A nanobody against an O-methyltransferase domain, substitution by substitution

The target is an O-methyltransferase domain-containing protein from Lophotrochozoa, and the sequence used here may be just one domain of it. Its binding site combines a largely hydrophobic helical surface with a neighbouring region of strands and loops, where nonpolar and acidic side chains lie close together.

Target sequence: GVFTGMSAMGIALVLPEDGKLVALDINDDYANIGRPFWKKAGVDKKINFIKGPALESLNKLINDGESGTFDFAFIDADKINYDNYYEACLKLVRSGGIIAIDNTLWDGRVYDPTANDTTTNIIRRLNEKILKDERVYVSLLVIGDGTTLCFKK

The binder is a nanobody of 121 residues, numbered sequentially along the chain rather than by an antibody scheme.

Starting sequence: EVQLVESGGGLVQPGGSLRLSCAASGSISIIEIMAWYRQAPGKGRELVAGILRDGSTLYADSVKGRFTISRDNAKNTLYLQMNSLRPEDTAVYYCAFLVRRGGLFSASAYWGQGTLVTVSS

Predicted starting complex, target first:
């Protein structure tokens, strides 16, 4: 059958045996339901799942010497910290690795001139930063509420 | 938003059978996992059985050979056929759907309210 799911488990399945990904989520429901299935598939050791707020956890990984050791990072936690998460993940992910940032179109509000709430402005500013960021190649996927893929140089 | 409603629980004697159903309603996008969990008094919630989107299944060792999970994708309905029931199967049974939230990698969990299964003489 056609492989159609892009999930932490799906990414982990295609990584090498020693591959690693970090996934940030606002809640741990995904991990709580998913982990028995990750274990059955043999990929649970590849997945570092962090429930937001995640900045202390990411900084601990950096301080423990894990910079450049991750193949993939997924950001879908508290939006107010998205810039901090982006910067931390950019340190953690290796050259040639990928940072995926979810909800970057924010129901279209990022290009709605009447949307001036704090969350929209945070996402808007991050989008502008990433577009000009010479540390990455960027691609926006118009799936759901927008996913920005940053390919670390 | 997704709402899940379980049915089919009840009182049954050891060796008996029950069939649980879980019907989903609301705005349902791609369902990644459909699963049954159970919680016995004084214990944590444990996985009983699950179906992945690709149709592959997972069963707890304690229920293999006795329980069968199945689904009807057209109706967004999950089933659990429970045969050869034992007193240790007594629990509140919950269905759970992991449904893709917007974006590529995000998912939300939805839980039913639970249906009580009592296996007793």
């Amino acid at each position: 059958g056609v492989f159609t799911g892009m999930s932490a488990m799906g990414i982990a399945l295609v990584l090498p045996e020693d591959g690693k990904l970090v996934a940030l989520d606002i809640n741990d429901d995904y991990a709580n339901i998913g982990r028995p299935f990750w274990k059955k598939a043999g990929v649970d050791k590849k997945i570092n799942f962090i429930k937001g707020p995640a900045l202390e956890s990411l900084n601990k990984l950096i301080n423990d010497g894990e910079s450049g050791t991750f193949d993939f990072a997924f950001i879908d936690a508290d939006k107010i910290n998205y810039d901090n998460y982006y910067e931390a993940c950019l340190k953690l992910v290796r050259s040639g690795g990928i940072i995926a940032i979810d909800n970057t179109l924010w129901d279209g509000r990022v290009y709605d001139p009447t949307a001036n709430d704090t969350t929209t402005n945070i996402i808007r500013r991050l989008n502008e930063k990433i577009l000009k960021d010479e540390r990455v190649y960027v691609s926006l996927l118009v799936i759901g509420d927008g996913t920005t893929l940053c390919f670390k140089k | 938003e997704v709402q899940l409603v379980e049915s089919g629980g009840g009182l049954v004697q050891p060796g008996g059978s029950l069939r649980l159903s879980c019907a989903a309603s609301g705005s349902i996008s791609i369902i990644e996992i459909m699963a049954w969990y159970r919680q016995a008094p004084g214990k944590g919630r444990e996985l009983v059985a699950g179906i992945l989107r690709d149709g592959s299944t997972l069963y707890a060792d304690s229920v293999k050979g006795r329980f069968t999970i199945s689904r009807d994708n057209a109706k967004n309905t999950l089933y659990l056929q429970m045969n050869s029931l034992r007193p240790e199967d007594t629990a509140v049974y919950y269905c759970a759907f992991l449904v893709r939230r917007g974006g590529l990698f995000s998912a939300s969990a939805y839980w039913g309210q639970g249906t009580l299964v009592t296996v007793s003489s």

All structures and outcomes here are computed, and none has been confirmed by experiment. Initially, the binder's framework and first two loops, CDR1 and CDR2, cover target Ile33, Pro36 and Phe37. Its third loop, CDR3, extends past target Tyr30 and sets binder Phe105 among target residues including Ile11, Phe72 and Phe74. Each mutant is made from, and compared with, the best design so far, called the baseline.

The first mutant changes binder Arg53 to Gly in CDR2, with Leu104 to Ile and Ala109 to Gly in CDR3. Arg53 grazes target Thr4 and Gly5, Leu104 rests on target Met6 and Ile143, and Ala109 meets target Asp29 and Ile33. Predicted binding is improved, and this becomes the baseline. Ile104 lies against target Leu141 and Ile143, its backbone hydrogen bonding to Thr147. The glycines touch little, but binder Trp111 gains a hydrogen bond to target Asp29. The loop may settle better, though no single substitution can be credited.

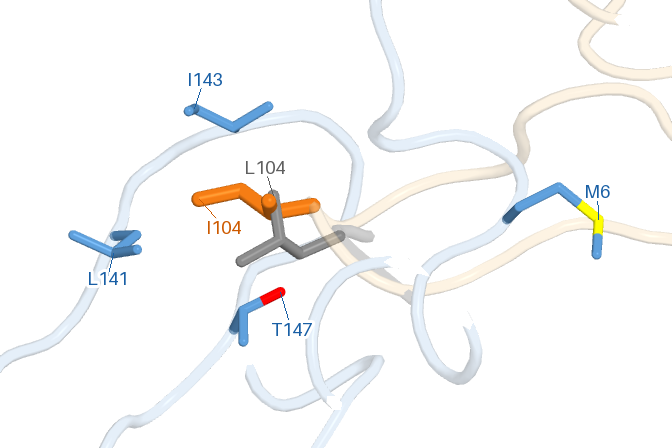
Leu104 to Ile near target Met6, Leu141, Ile143 and Thr147, with the old side chain gray, the new one orange and target residues blue. These views use one predicted model apiece and draw its polar contacts as dashes; the text counts only contacts that most of the models share.

Binder Ile104 to Ala then shortens the side chain lying against target Leu141 and Ile143. This is predicted to be harmless, with no clear gain, so Ile104 stays. Alanine only skims target Phe3, Met6 and Ser7, suggesting that bulk here matters little.

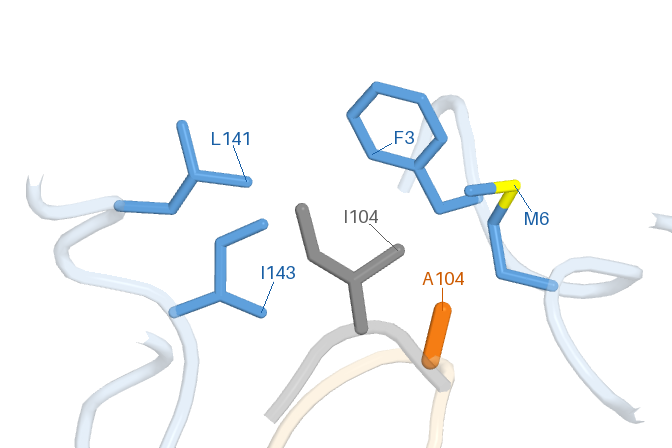
Ile104 to Ala near target Phe3, Met6, Leu141 and Ile143.

The next mutant combines binder Ile33 to Val in CDR1, Gly50 to Phe in CDR2 and Arg100 to Leu in CDR3. Ile33 contacts target Phe37, Gly50 lightly brushes it, and Arg100 hydrogen bonds to target Thr4. Predicted affinity decreases sharply, and no reliable bound arrangement emerges. A ring may not fit at position 50, but the other substitutions could also contribute.

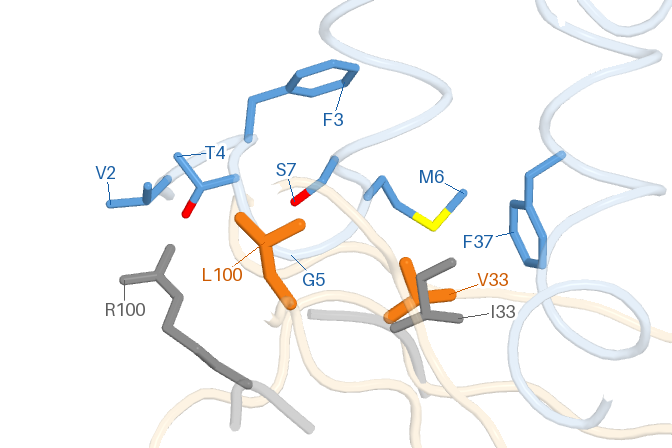
Arg100 to Leu and Ile33 to Val, overlaid on the earlier pose, near target Thr4, Gly5 and Phe37.

Binder Gly50 to Leu comes with Ala96 to Tyr and Leu98 to Asn in CDR3. Gly50 sits beside target Phe37, Ala96 touches target Ile33, and Leu98 spans target Tyr30 and Ile33. The combination is predicted to be very harmful, leaving the binder's placement uncertain. Crowding and added polarity on a hydrophobic surface are both plausible causes.

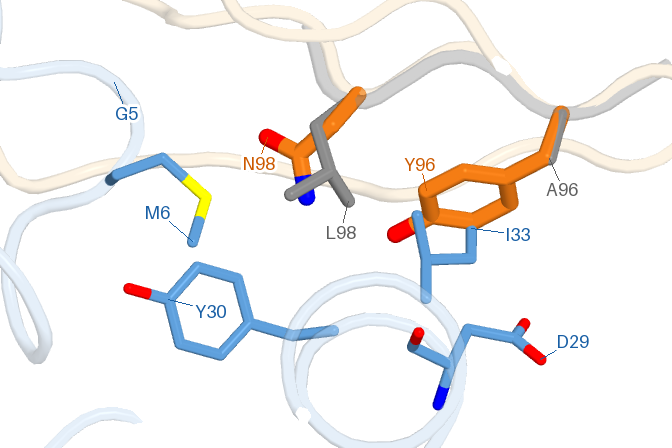
Leu98 to Asn and Ala96 to Tyr, overlaid on the earlier pose, near target Asp29, Tyr30 and Ile33.

Another mutant pairs binder Leu98 to Val with Ala107 to Phe. Both original residues touch target Tyr30, and Leu98 also reaches target Ile33. The pair is expected to enhance affinity and is carried forward. Val98 keeps both partners, while Phe107 contacts target Ser7 as well as Tyr30. The ring probably fills space that alanine leaves empty, although its effect is not separated from valine's. Binder Ile104 loses its backbone bond to target Thr147, which therefore seems dispensable.

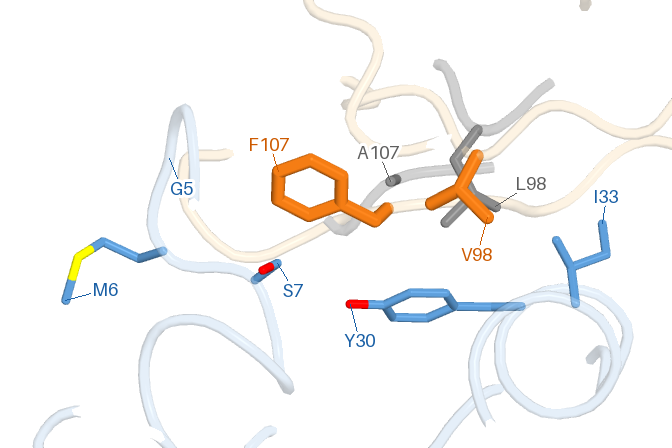
Ala107 to Phe and Leu98 to Val near target Met6, Ser7, Tyr30 and Ile33.

Binder Leu58 to Ile, Phe105 to Ile and Ser106 to Asp follow together. Leu58 lies on target Phe37 and Lys40, Phe105 fills a pocket of target Met6, Ile11, Phe72, Phe74, Ala100, Thr147 and Leu149, and Ser106 hydrogen bonds to target Asp76 and Asp102. Predicted binding is greatly reduced. Ile58 keeps its partners, but Ile105 reaches only target Phe74, Ala100 and Asp102, and Asp106 brings negative charge close to both aspartates. An underfilled pocket and charge repulsion probably add up.

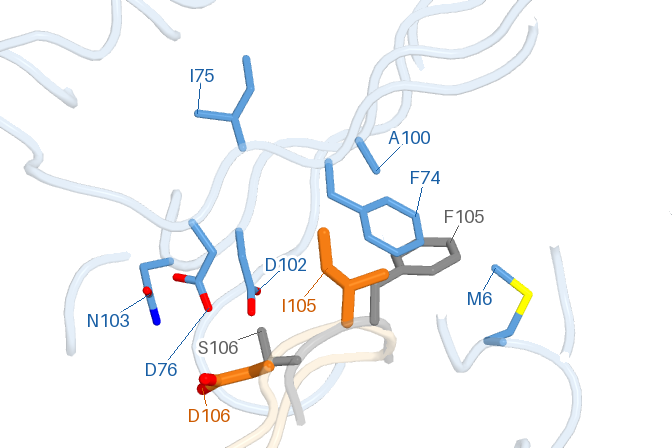
Phe105 to Ile and Ser106 to Asp near target Phe74, Asp76, Ala100 and Asp102.

Binder Arg100, which has no lasting target contact in the current baseline, is changed to Gln. This is predicted to be helpful, and the mutant becomes the baseline. Gln100 merely grazes target Thr4 and Gly5, so the contacts do not explain the gain.

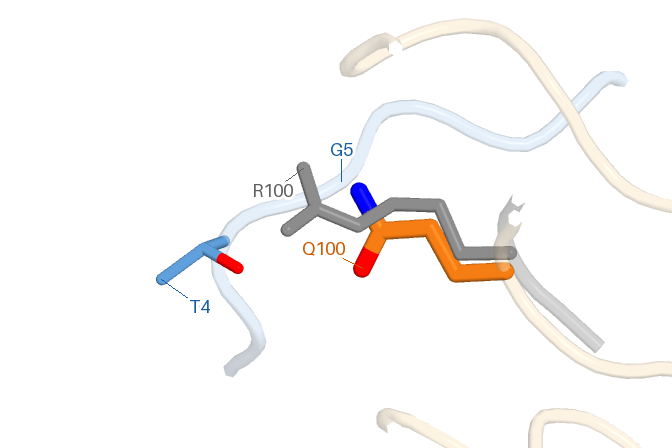
Arg100 to Gln near target Thr4 and Gly5.

Binder Val98 to Arg replaces the small hydrophobic group against target Tyr30 and Ile33. Predicted affinity decreases steeply. Arginine keeps those neighbours, reaches target Gly34 and hydrogen bonds to Tyr30, including its backbone. Taking a long, charged side chain out of water probably costs more than these bonds repay.

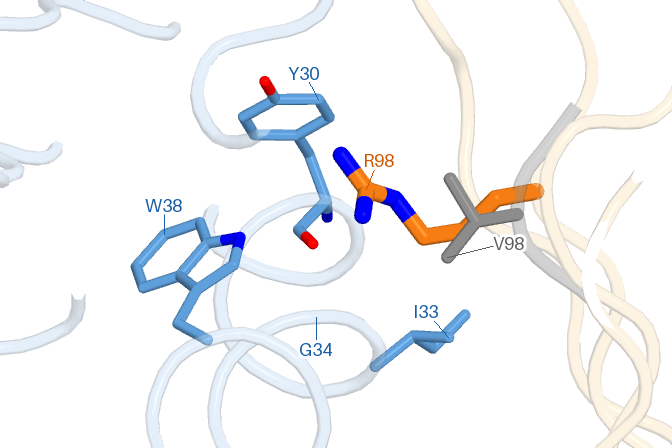
Val98 to Arg near target Tyr30, Ile33, Gly34 and Trp38.

In CDR3, binder Gly103 to Arg adds a side chain where the loop just brushes target Asp102 and Thr147. The substitution is predicted to be harmful. Arg103 leans on target Asp102, while binder Ser106 loses its hydrogen bond to that residue. Despite the favourable charge, the loop may need glycine's small size or flexibility.

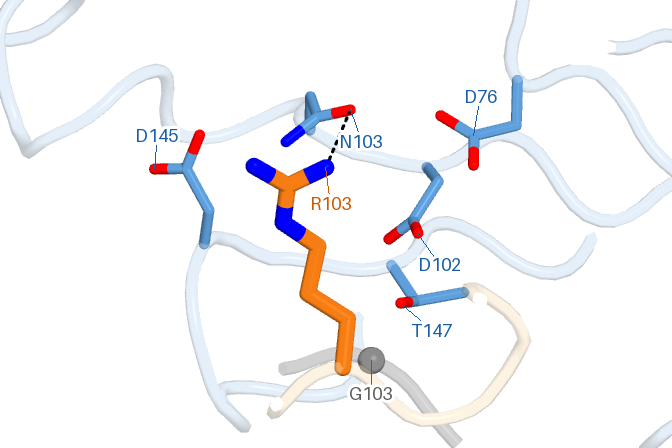
Gly103 to Arg near target Asp76, Asp102, Asp145 and Thr147.

The next mutant carries binder Gly53 to Leu, Phe107 to Ala and Gly109 to Ala. Gly53 has no stable partner, Phe107 covers target Phe3, Gly5, Met6, Ser7 and Tyr30, and Gly109 lightly meets target Asp29, Tyr30 and Ile33. These are expected to reduce affinity substantially. Leu53 finds no partner either, Ala107 retains only target Tyr30, and Ala109 presses on target Asp29 and Tyr30. Binder Tyr37 also loses its hydrogen bond to the target Ile33 backbone. Removing the ring is a likely cause, perhaps compounded by a shift along the helix.

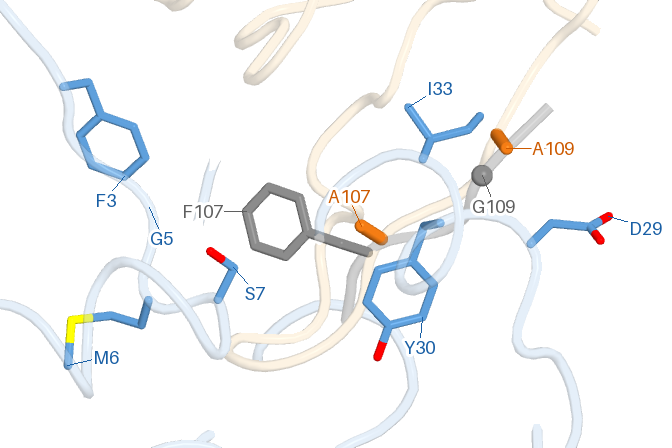
Phe107 to Ala and Gly109 to Ala near target Phe3, Met6, Ser7, Asp29 and Tyr30.

Binder Gly103 to Arg, beside target Asp102, returns with binder Ile33 to Met, which alters a contact with target Phe37. Predicted binding is reduced. Met33 extends to target Met9 and Gly34, and Arg103 now forms a salt bridge with Asp102. Since Arg103 is also unfavourable alone, these additions apparently fail to offset its cost.

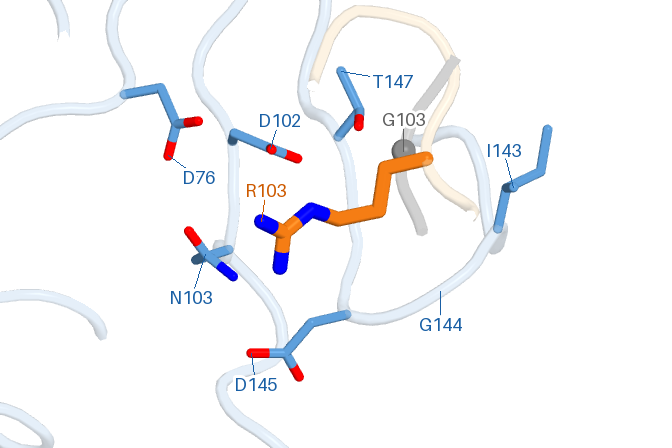
Gly103 to Arg near target Asp76, Asp102, Ile143 and Thr147.

Binder Glu32 to Asp, Leu52 to Glu and Val98 to Leu make up another mutant. Glu32 hydrogen bonds to target Ser7, Leu52 rests on target Phe37, and Val98 touches target Tyr30 and Ile33. Predicted affinity decreases. The shorter Asp32 loses the hydrogen bond, Glu52 puts a charge against the Phe37 ring, and Leu98 keeps valine's partners. Either acidic substitution could plausibly account for the decline.

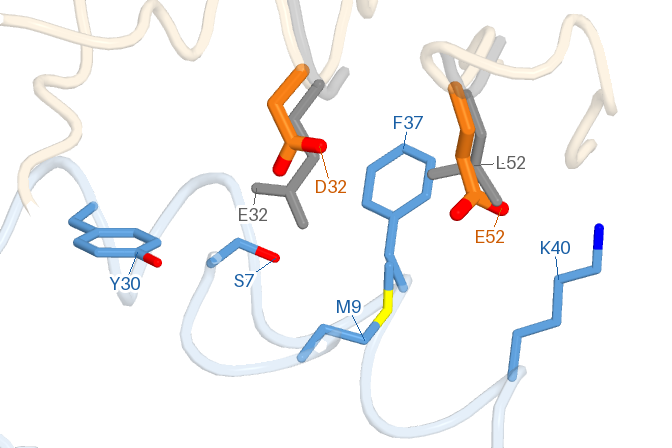
Leu52 to Glu and Glu32 to Asp near target Ser7, Met9, Phe37 and Lys40.

Binder Gly50 to Tyr and Leu58 to Pro, both next to target Phe37, are combined with binder Val98 to Ala, against target Tyr30 and Ile33. The set is predicted to be severely harmful, and the complex cannot be modelled with confidence. Tyrosine may crowd Phe37, proline may distort the binder's backbone, and alanine offers less hydrophobic surface.

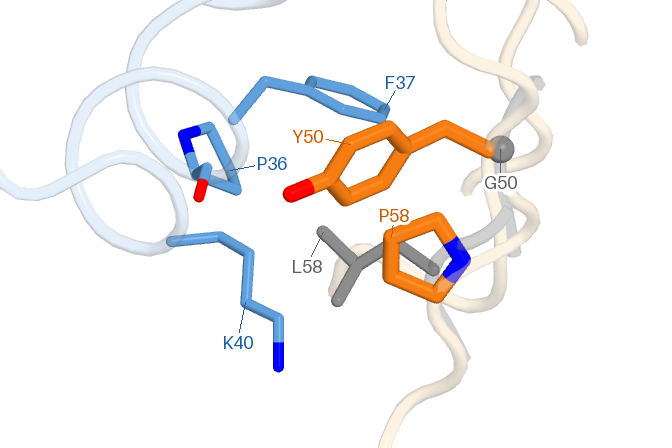
Leu58 to Pro and Gly50 to Tyr, overlaid on the earlier pose, near target Pro36, Phe37 and Lys40.

Binder Phe107 to Tyr adds a hydroxyl to the ring between target Tyr30 and the loop from Phe3 to Ser7. Predicted binding is essentially unchanged, and Phe107 stays. Tyrosine still contacts target Met6, Ser7 and Tyr30, suggesting that the shared ring does the work.

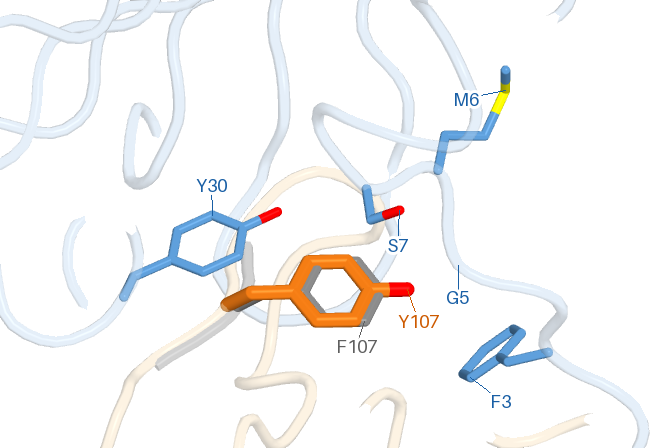
Phe107 to Tyr near target Phe3, Gly5, Met6, Ser7 and Tyr30.

Binder Leu52 to Tyr, on target Phe37, is paired with binder Phe105 to Ser, in the pocket around target Phe72 and Phe74. This is expected to reduce affinity. Tyr52 adds contacts with target Met9 and Lys40 and a hydrogen bond to the Phe37 backbone. Ser105 hydrogen bonds to target Asp102, Thr147 and the Met6 backbone but leaves the pocket's aromatic residues untouched. The new polar contacts probably cannot replace a buried ring.

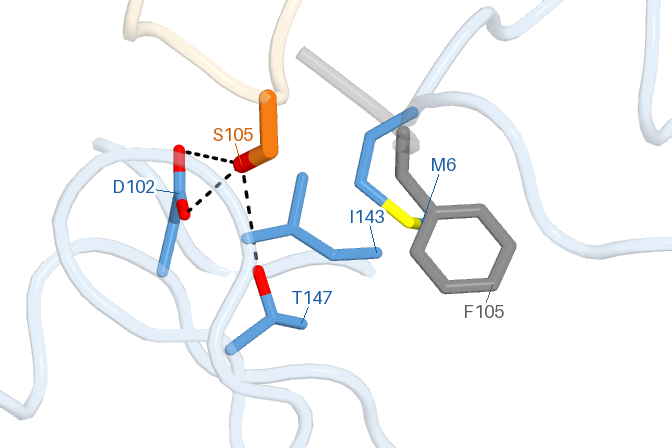
Phe105 to Ser, with the old binder overlaid on the new pose, near target Met6, Asp102, Ile143 and Thr147.

Binder Ala35 to Gly trims a CDR1 contact with target Phe37, while binder Gly109 to Lys adds length beside target Asp29, Tyr30 and Ile33. Predicted affinity decreases markedly, with no dependable docking geometry. Lysine may be too large here despite the nearby aspartate, though the missing methyl group could also matter.

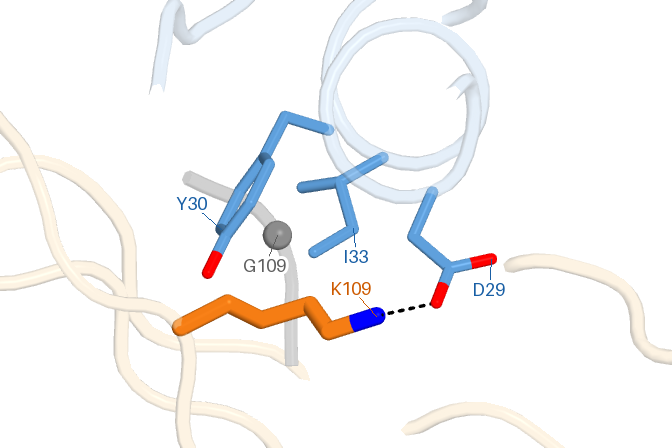
Gly109 to Lys near target Asp29, Tyr30 and Ile33.

Binder Ala35 to Ile, against target Phe37, accompanies binder Phe107 to Gln, between target Tyr30 and the N-terminal loop. The pair is predicted to be strongly harmful. Ile35 adds target Ile33 as a partner, but Gln107 keeps only target Ser7 and Tyr30. Hydrogen bonds from binder Glu32 to target Ser7 and binder Trp111 to target Asp29 disappear. Loss of the ring and crowding at position 35 may both contribute.

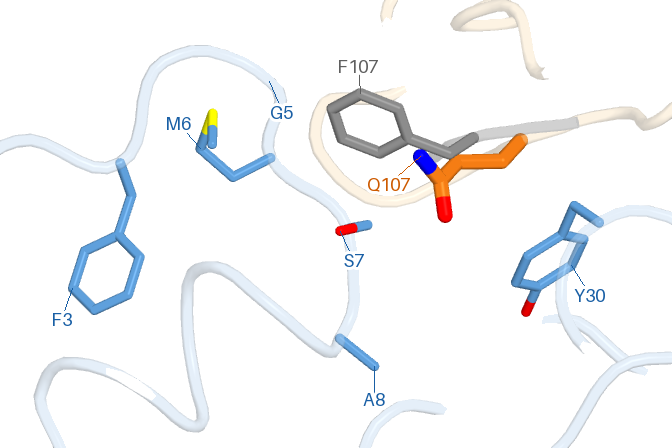
Phe107 to Gln near target Phe3, Gly5, Met6, Ser7 and Tyr30.

Binder Gly50 to Glu, beside target Phe37, is combined with binder Gly103 to Arg, beside target Asp102 and Thr147. Predicted binding is drastically reduced, and no trustworthy complex forms in the model. Arg103 alone causes a smaller loss, which implicates Glu50, probably through bulk and charge against the ring.

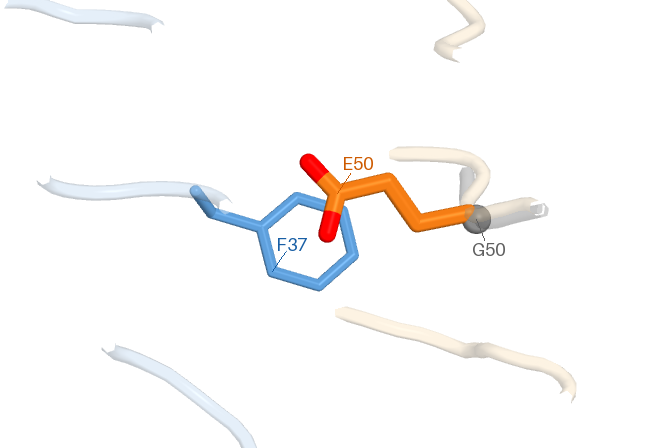
Gly50 to Glu, overlaid on the earlier pose, near target Phe37.

The best design overall is the baseline established by Arg100 to Gln. It also carries binder Arg53 to Gly, Leu98 to Val, Leu104 to Ile, Ala107 to Phe and Ala109 to Gly. Its interface is confidently modelled, and its predicted binding is greatly improved over the start.

Final sequence: EVQLVESGGGLVQPGGSLRLSCAASGSISIIEIMAWYRQAPGKGRELVAGILGDGSTLYADSVKGRFTISRDNAKNTLYLQMNSLRPEDTAVYYCAFVVQRGGIFSFSGYWGQGTLVTVSS

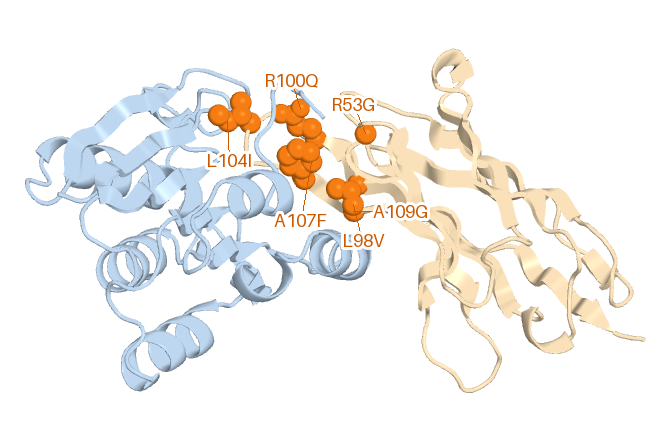
The final complex, with the target pale blue, the binder pale orange and side chains that differ from the start as orange spheres.

For this target, the predictions favor two aromatic anchors on the binder: Phe105 in the pocket around target Phe72 and Phe74, and Phe or Tyr at 107 between target Tyr30 and the N-terminal loop. They favor modest hydrophobic side chains at binder positions 33, 35, 52, 58, 96 and 98, covering target Tyr30, Ile33 and Phe37. Hydrogen bonds from binder Glu32, Tyr37, Ser106 and Trp111 complete the modelled interface. Position 100 does better with Gln than Arg, and 104 accepts Ile or Ala.

The predictions also favor keeping binder Gly50, Gly103 and Gly109, although positions 50 and 109 are changed only in combinations. What to avoid, by the same predictions, is bulk at those glycines, charge against the hydrophobic helical surface, an acidic residue facing target Asp76 and Asp102, and trading either aromatic anchor for a smaller or nonaromatic side chain.